The starting design is a 94-residue helical minibinder directed at an archaeal DUF424 domain-containing protein.

Target sequence: MWSEVTYKGQVRLADMYYSRSIQYQGSLMINICDAELIGSRIREGNLEVEISKDYFHERIGEEDAIALLRSCSIANLVGKRIVAKALEMRLASPHSVRYINGVPFLMLFKFVHTY

Starting design: MSAAERLVEVLERLEDKLRRRIRDIDAERDDLDPDERASARRRLKNDRVFFDLKYERLLEEYRENGGSESAVRELERAHGAVNEDVDDVIEKLR

Predicted structure:
């Protein structure tokens, strides 16, 4: 109980994400979104994307998110924080980011970058 | 296998997965109540968008890795065909 009060007063969404990992033909495919986006609907024109637990299931911290970014072969990333992290790690260039109503989306295919 | 060939293989497998999902939904749609139909329809619309985003990104990588113009045309036709199939099932769930 006291952890609930302290928890909500000290936990930063900036450190939290939601993820889903799928083994895909010997490769790790991940979906990661910024935690504050879960449950939202992102709409621009006729385009609508729901950020649901069907795609972003497990709540994880920043250290685990970085580990997944390092190990994945394919990634679907949604949100300012996780996309910025991927760019800082040089996993893609900024011109690869697609914005939908101001929300960045980034799809990674890492096997193109490893020799 | 080249990077371009691996990119095509990934796209084809994602297409197969999406086609399997819509076949399963289409086969059971008469058994869905209105709430289940609405939920399935929303999920398919979402699948369509994520598939398009992956396709756009994958095609850019394919071109950057020496993908041929004739293969690009085939990929674009395959993409359109899958989307037509998805959209047909989405409409059936109305």
């Amino acid at each position: 109980m006291w952890s609930e009060v302290t928890y909500k007063g000290q936990v930063r969404l900036a450190d939290m994400y939601y993820s889903r990992s799928i083994q895909y033909q010997g490769s790790l495919m991940i979906n990661i979104c910024d935690a504050e986006l879960i449950g939202s609907r992102i709409r621009e024109g006729n385009l609508e994307v729901e950020i649901s637990k069907d795609y972003f299931h497990e709540r994880i911290g920043e250290e685990d998110a970085i580990a997944l970014l390092r190990s994945c072969s394919i990634a679907n990333l949604v949100g300012k924080r996780i996309v910025a992290k991927a760019l800082e790690m040089r996993l893609a260039s900024p011109h690869s980011v697609r914005y939908i109503n101001g929300v960045p989306f980034l799809m990674l295919f890492k096997f193109v970058h490893t020799y | 296998m080249s990077a371009a060939e691996r990119l095509v293989e990934v796209l084809e497998r994602l297409e197969d997965k999406l086609r399997r999902r819509i076949r399963d939904i289409d086969a059971e749609r008469d058994d869905l109540d209105p709430d289940e139909r609405a939920s399935a329809r929303r999920r398919l619309k979402n699948d369509r968008v994520f598939f398009d985003l992956k396709y756009e990104r994958l095609l850019e990588e394919y071109r950057e890795n020496g993908g041929s113009e004739s293969a690009v045309r085939e990929l674009e036709r395959a993409h359109g065909a899958v989307n037509e199939d998805v959209d047909d099932v989405i409409e059936k769930l109305r």

The binder engages the target with its first two helices. On helix 1, Arg6, Leu7 and Val10 gather around target Phe111, while Arg13 reaches target Tyr24 and Gln25. Helix 2 lays Val49, Phe50, Leu53 and Leu58 along a largely nonpolar surface that includes target Val49, Tyr55, Phe56, Phe105, Met107 and Phe109. Its Asn46, Asp47, Glu56 and Arg57 add polar links to target Glu50, Tyr55, Arg98 and Ser96, respectively.

All structures and effects on binding here are computed, not measured, and reflect how a structure prediction model judges the interface. Each candidate edits the working design, the best binder so far, and is compared with it.

## Candidate 1

N46E sharply decreases predicted affinity. Binder Asn46, on helix 2, hydrogen-bonds to the backbone of target Glu50 and rests against target Tyr55. The glutamate variant cannot be placed reliably, so its contacts are unknown. Glutamate is longer, cannot donate a hydrogen bond and would bring a negative charge near Glu50, any of which could contribute.

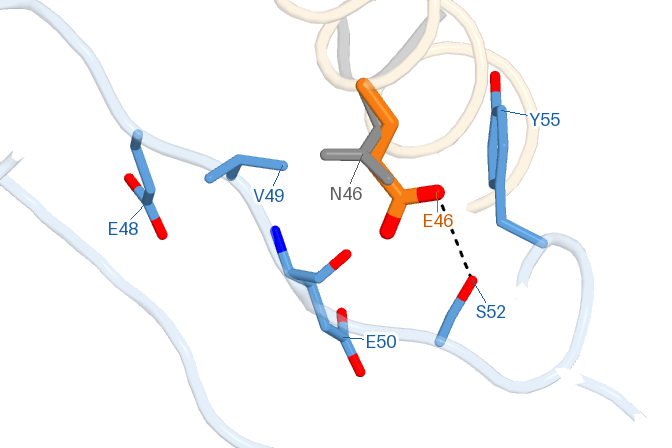
N46E near target Val49, Glu50 and Tyr55, with the old side chain in gray, the new one in orange and target residues in blue. Dashes in these pictures mark polar contacts in a single prediction; a bond that most other predictions lack is treated as absent in the text.

## Candidate 2

D47E + L53Q is predicted to impair binding severely. On helix 2, Asp47 hydrogen-bonds to target Tyr55, and Leu53 nestles among target Arg98, Ile100, Phe105 and Met107. No dependable binding mode emerges after the edits. A polar glutamine probably suits that mostly greasy patch poorly, but lengthening the acid at position 47 could be just as responsible.

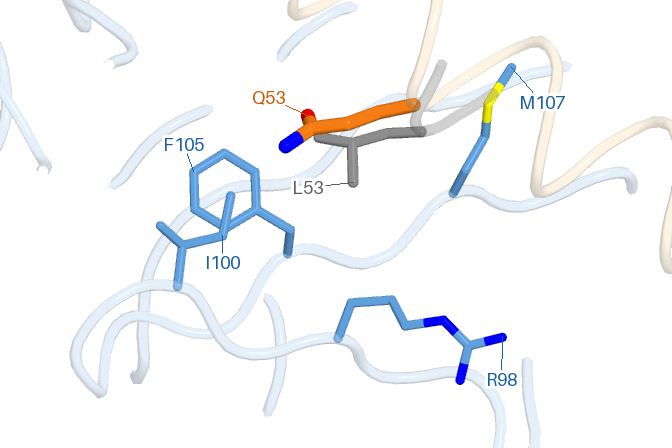
L53Q beside target Arg98, Ile100, Phe105 and Met107.

## Candidate 3

With N46K, predicted affinity falls steeply. Lysine might seem a good partner for target Glu50, yet the model finds no convincing arrangement of the complex. Since both charges fare badly here, the likelier requirement is a short, neutral amide that reaches the Glu50 backbone as binder Asn46 does.

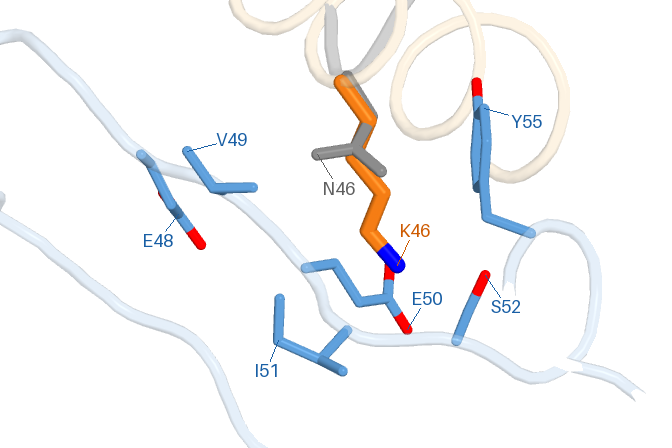
N46K laid onto the earlier pose, near target Val49, Glu50 and Tyr55.

## Candidate 4

R21Y + R42Y leaves predicted affinity essentially unchanged. On helix 1, Arg21 only grazes target Tyr55, whereas Tyr21 meets target Met29. On helix 2, Arg42 has no lasting partner, whereas Tyr42 hydrogen-bonds to target Ser52 and the Glu50 backbone. The binder shifts, however, and its Arg6 and Leu7 let go of target Phe111 and Val112. Gains and losses may cancel, and the starting sequence remains the working design.

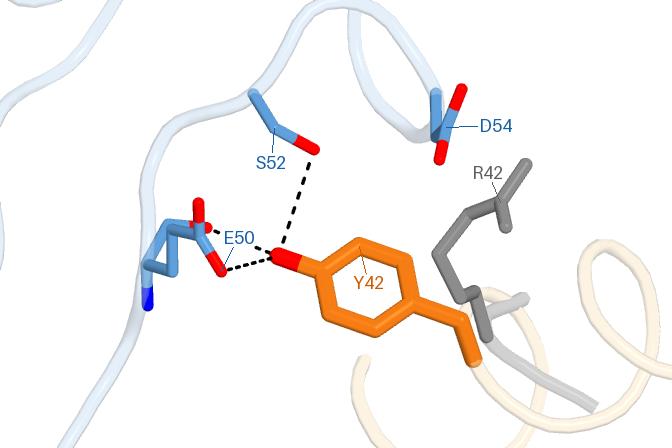
R42Y near target Glu50, Ser52 and Asp54, with the old binder laid onto the new pose.

## Candidate 5

R13P is predicted to impair binding. Binder Arg13 lies against target Tyr24 and hydrogen-bonds to target Gln25. Proline still touches Tyr24 and picks up target Met29, but loses Gln25 entirely. Because proline lacks the backbone NH that a helix uses for its own hydrogen bonds, strain in helix 1 is also a plausible cause.

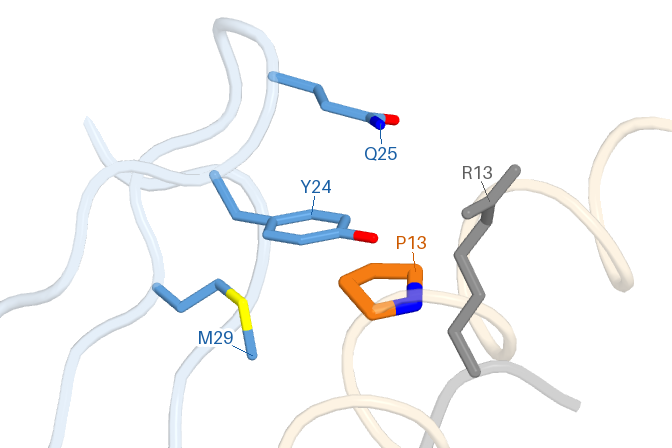
R13P beside target Tyr24, Gln25 and Met29.

## Candidate 6

A large decrease in predicted affinity follows L53P, and the binder's position becomes uncertain. Proline probably cannot fill the space that leucine occupies against target Ile100, Phe105 and Met107, and it may kink helix 2 in the middle of the binding face.

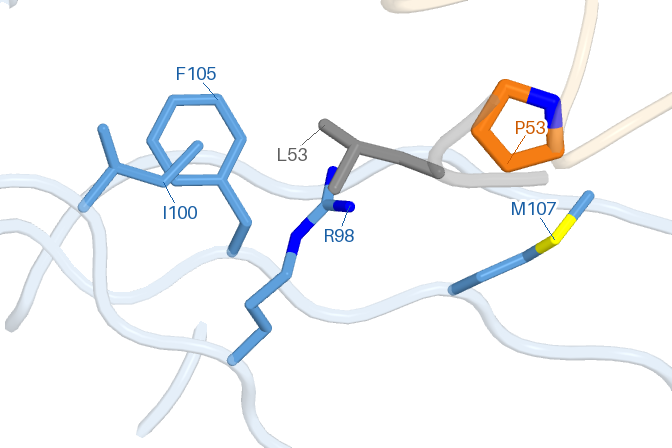
L53P among target Arg98, Ile100, Phe105 and Met107.

## Candidate 7

R57L decreases predicted affinity. Binder Arg57 stretches from helix 2 across target Met107 and Phe109, hydrogen-bonding to target Ser96 and the Met107 backbone. Leucine forms neither bond and merely brushes Met107, while binder Leu53 also loses that residue. The cost may come from giving up the polar links without gaining a snug nonpolar fit.

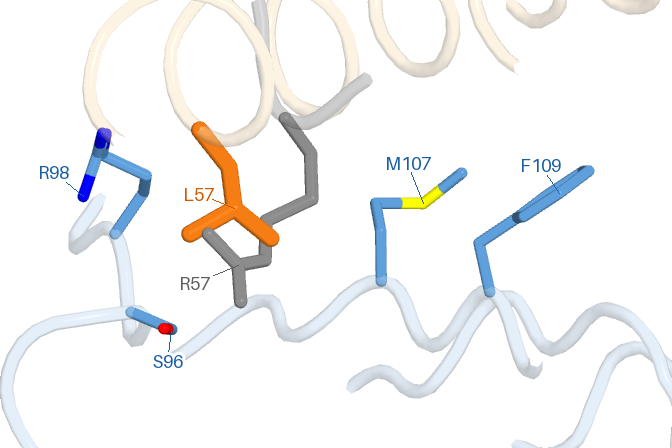
R57L near target Ser96, Met107 and Phe109.

## Candidate 8

Predicted affinity decreases with K54E. Lys54, on helix 2, only skims target Asn76, Met107 and Phe109, whereas glutamate presses against the latter two. The binder moves, breaking the hydrogen bond from its Arg6 to the target Phe111 backbone and parting its Phe50 from target Val49. Despite new contacts elsewhere, a carboxylate is probably unwelcome against these nonpolar side chains.

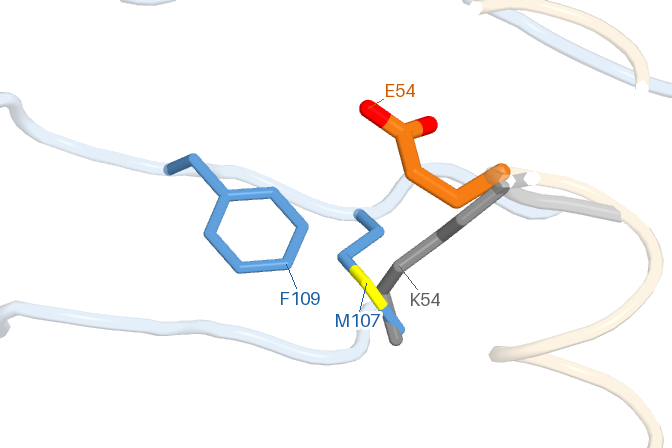
K54E beside target Met107 and Phe109, with the old binder laid onto the new pose.

## Candidate 9

R6Q + L58R is predicted to impair binding greatly. On helix 1, Arg6 lies against target Phe111 and bonds to its backbone, but glutamine makes only glancing contact with target His113. On helix 2, Leu58 covers target Phe109, but arginine finds no stable partner. The binder shifts, and its Arg57 leaves Phe109 too. Loosening the hold on both rings probably matters, though the two edits' shares are unknown.

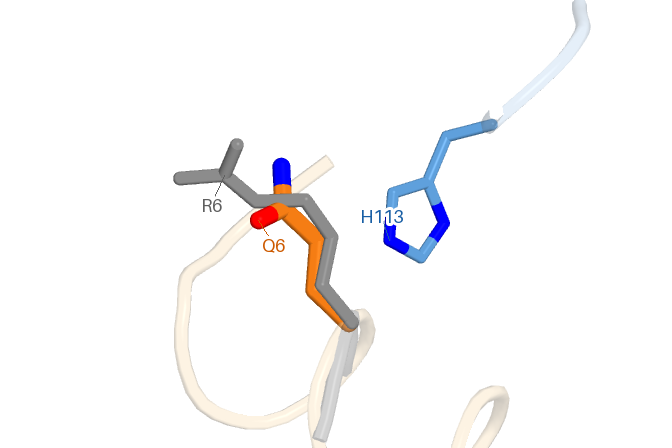
R6Q near target His113, with the old binder laid onto the new pose.

## Candidate 10

L58Y lowers predicted affinity. Tyrosine keeps leucine's contact with target Phe109, but the binder repositions. Its Arg42 gains a salt bridge to target Asp54, while its Leu7, Phe50 and Arg57 lose target Val112, Val49 and Phe109, respectively. Together with the arginine variant, this suggests that position 58 suits a nonpolar side chain of moderate size.

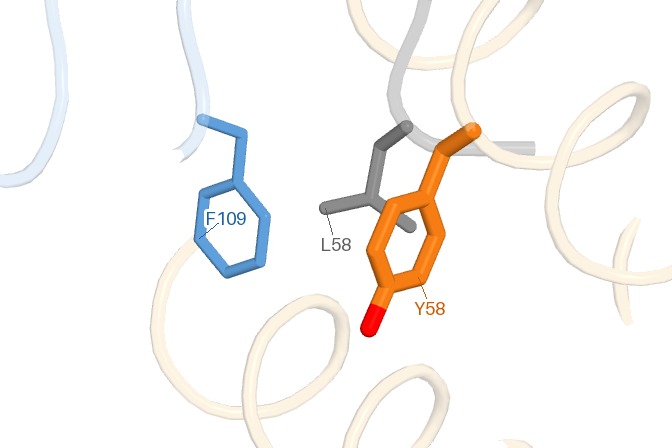
L58Y beside target Phe109.

## Candidate 11

R57V has little effect on predicted affinity and is not adopted. Like leucine, valine gives up the hydrogen bonds to target Ser96 and Met107. It does stay against target Phe109, however, and binder Val10 and Lys54 close in on that ring. The arginine's bonds therefore seem dispensable when nonpolar contact makes up for them.

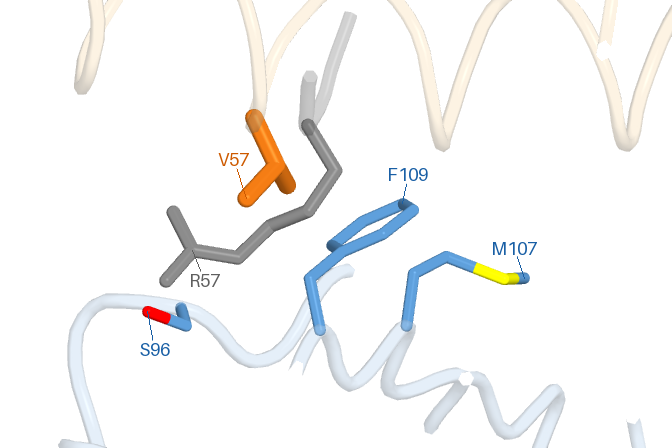
R57V near target Ser96, Met107 and Phe109.

## Candidate 12

R13M + E61Q increases predicted affinity. Met13 keeps the contacts with target Tyr24 and Gln25, without arginine's hydrogen bond. Glu61, on helix 2, only fringes target Phe109, Val112 and His113, whereas Gln61 settles against Val112. Binder Val10 also gains target Phe109. Both edits remove a charge beside nonpolar groups, which may ease burial, but neither can be credited alone. The pair is carried forward as the new working design.

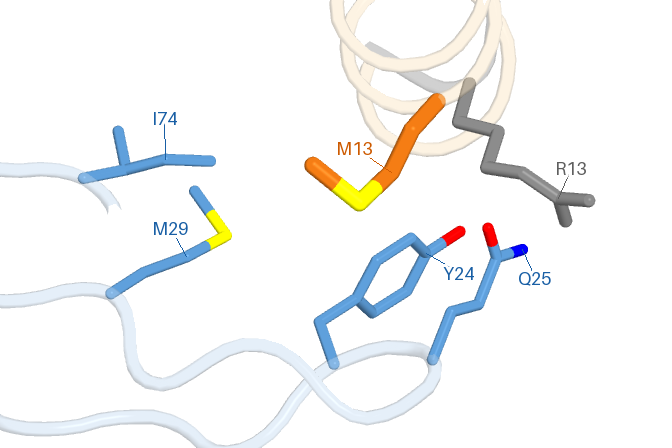
R13M among target Tyr24, Gln25, Met29 and Ile74.

## Candidate 13

Predicted affinity drops drastically with F50A + N65S. In the working design, Phe50 sits among target Val49, Tyr55, Phe56, Asn76 and Phe105, while Asn65, farther along helix 2, scarcely reaches target Val112. The variant has no trustworthy placement. Emptying the aromatic pocket is the more plausible cause, although the edits are not tested separately.

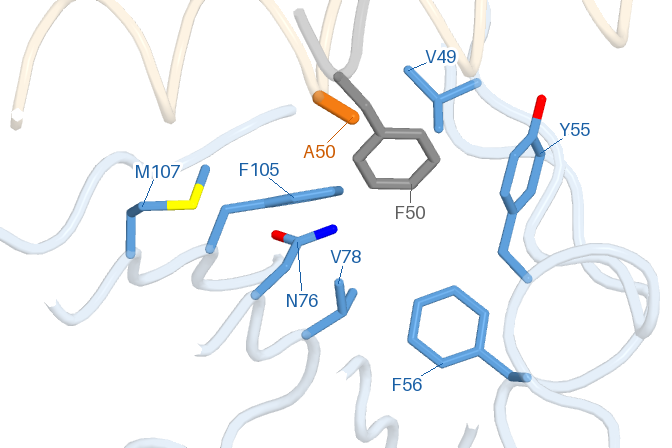
F50A amid target Val49, Tyr55, Phe56, Asn76 and Phe105.

## Candidate 14

L14I + R21K makes no clear difference to predicted affinity and is set aside. Binder Leu14 and Arg21, both on helix 1, lightly touch target Met29 and Tyr55, respectively, and neither replacement keeps a consistent contact. The backbone of binder Arg43 also loses a hydrogen bond to Tyr55. These conservative edits seem to lie too far toward the rim to matter much.

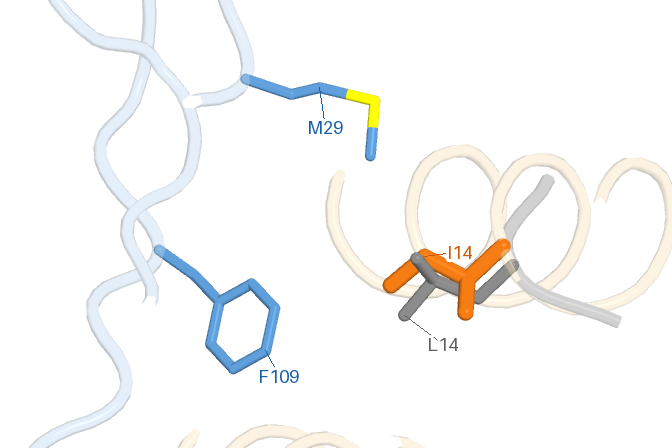
L14I near target Met29 and Phe109.

## Candidate 15

D16P + F50K is predicted to impair binding heavily, and the complex can no longer be modelled with assurance. Asp16 is marginal to target Tyr24, but proline there could distort helix 1. Lysine at position 50 would put a charge where phenylalanine meets target Val49, Tyr55 and Phe56. Either edit could be responsible, though both candidates lacking Phe50 fare very badly.

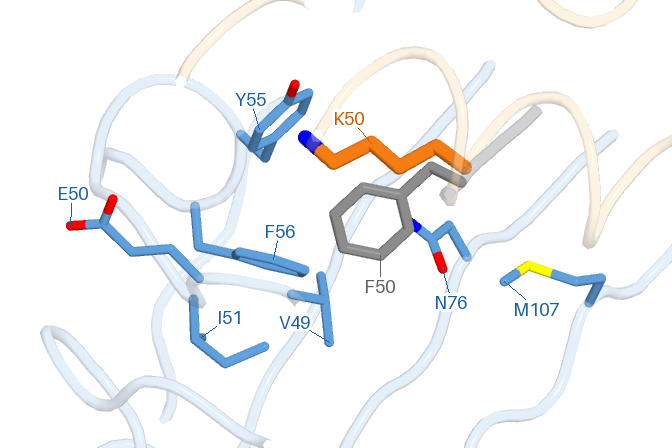
F50K laid onto the earlier pose, near target Val49, Tyr55 and Phe56.

## Candidate 16

With V49F, predicted affinity holds about steady. Binder Val49, on helix 2, touches target Leu47 and Val49, and phenylalanine extends that reach to target Ile100 and Phe105. Meanwhile, binder Leu7 loses target Phe111 and binder Val10 loses target Ile74. The site evidently has room for a ring, but losses along helix 1 may offset the benefit. The working design keeps valine.

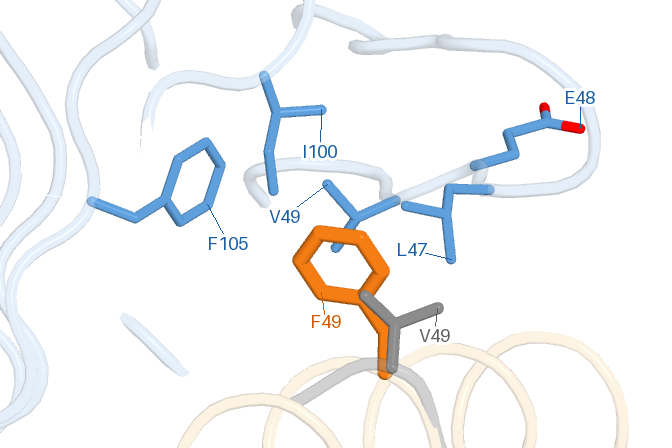
V49F near target Leu47, Val49, Ile100 and Phe105.

## Candidate 17

M13R + K54N decreases predicted affinity. Unlike methionine, the restored Arg13 touches target Tyr24 without reaching Gln25. In the working design, Lys54 lies along target Asn76, Met107 and Phe109, whereas asparagine only hydrogen-bonds to Asn76. That bond may be poor compensation for the contact made by lysine's long carbon chain, but the reversal at position 13 could also explain the decrease.

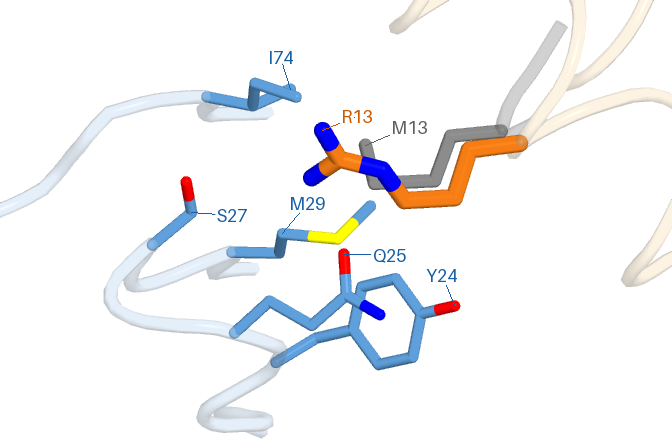
M13R among target Tyr24, Gln25, Met29 and Ile74.

## Candidate 18

R43L + N46Y brings a large decrease in predicted affinity. On helix 2, Arg43 hydrogen-bonds through its backbone to target Tyr55, whereas leucine simply leans on the ring. Tyr46 contacts target Val49, Tyr55 and Phe56 but lacks asparagine's bond to the target Glu50 backbone. Helix 1 also loses contact with target Phe111 and Ile74. The result fits a need for Asn46, without excluding a role for R43L.

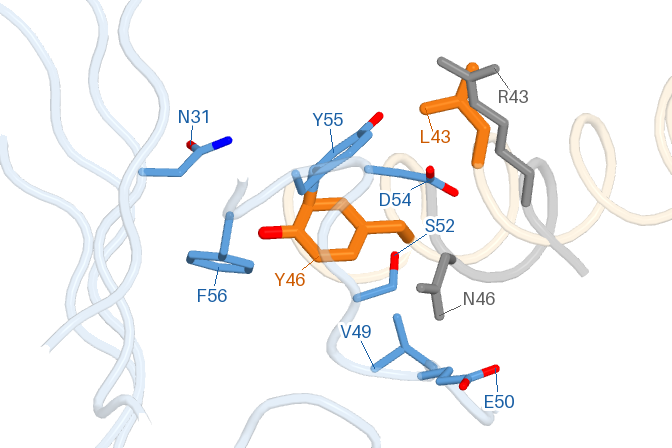
R43L and N46Y near target Val49, Glu50, Asp54, Tyr55 and Phe56.

## Candidate 19

I90V is predicted to improve binding, and it enters the working design. Position 90 lies on helix 3, where neither side chain makes sustained contact with the target. Elsewhere, binder Leu7 gains target Phe109, Met13 gains target Met29, and Arg57 bonds to the target Met107 backbone, while binder Val10, Lys17 and Arg43 each give up a contact. The smaller side chain may subtly adjust how the helices sit together, but the contacts offer no clear explanation.

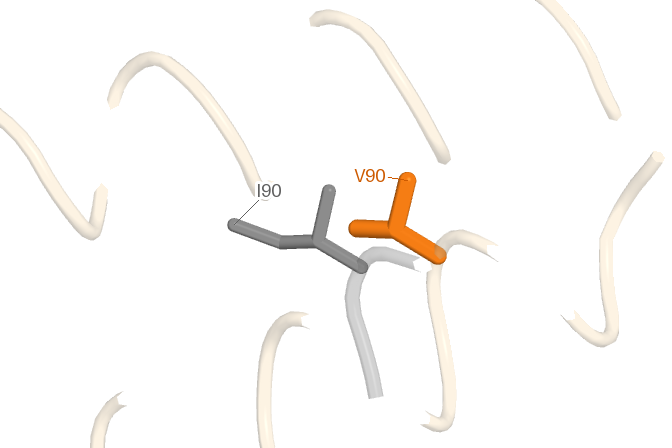
I90V, with no target residue close enough to be drawn.

## The resulting design

The best design overall carries R13M + E61Q + I90V. Its predicted affinity is far higher than that of the starting design, and its interface is modelled with confidence.

Final design: MSAAERLVEVLEMLEDKLRRRIRDIDAERDDLDPDERASARRRLKNDRVFFDLKYERLLEQYRENGGSESAVRELERAHGAVNEDVDDVVEKLR

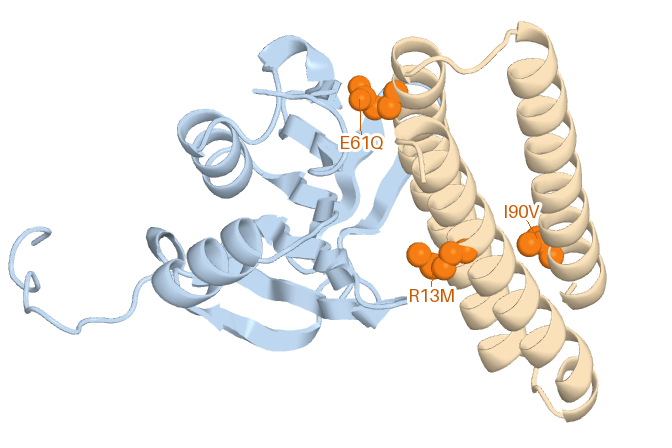
The whole final complex, with the target in pale blue, the binder in pale orange and the side chains that differ from the start as orange spheres.

The predictions favor an intact helix 2 with a short amide, Asn46, bonded to the target Glu50 backbone. They also favor an aromatic Phe50 against target Val49, Tyr55 and Phe56, and an aliphatic Leu53 against target Ile100 and Phe105. Every candidate that alters one of these positions fares far worse, although Phe50 is only changed alongside other edits. Binder Asp47 keeps its hydrogen bond to target Tyr55, but is never tested alone.

Around target Met107, Phe109 and Phe111, the predictions favor close nonpolar contact, supplied by binder Leu7 and Leu58 and by the long side chains of Arg6, Lys54 and Arg57. Valine is tolerated at position 57, though leucine is not, and position 49 accepts valine or phenylalanine. At the edges, the uncharged Met13 and Gln61 are favored as a pair, and Val90 appears to help indirectly.

The edits to avoid are prolines in the contacting helices, a charge at position 46, an acid at 54 and a bulky ring at 58. Shrinking or adding polarity to the side chains at 50 and 53 also looks risky. Extra contacts at one position do not by themselves raise predicted affinity, and here they often come with losses elsewhere in the interface.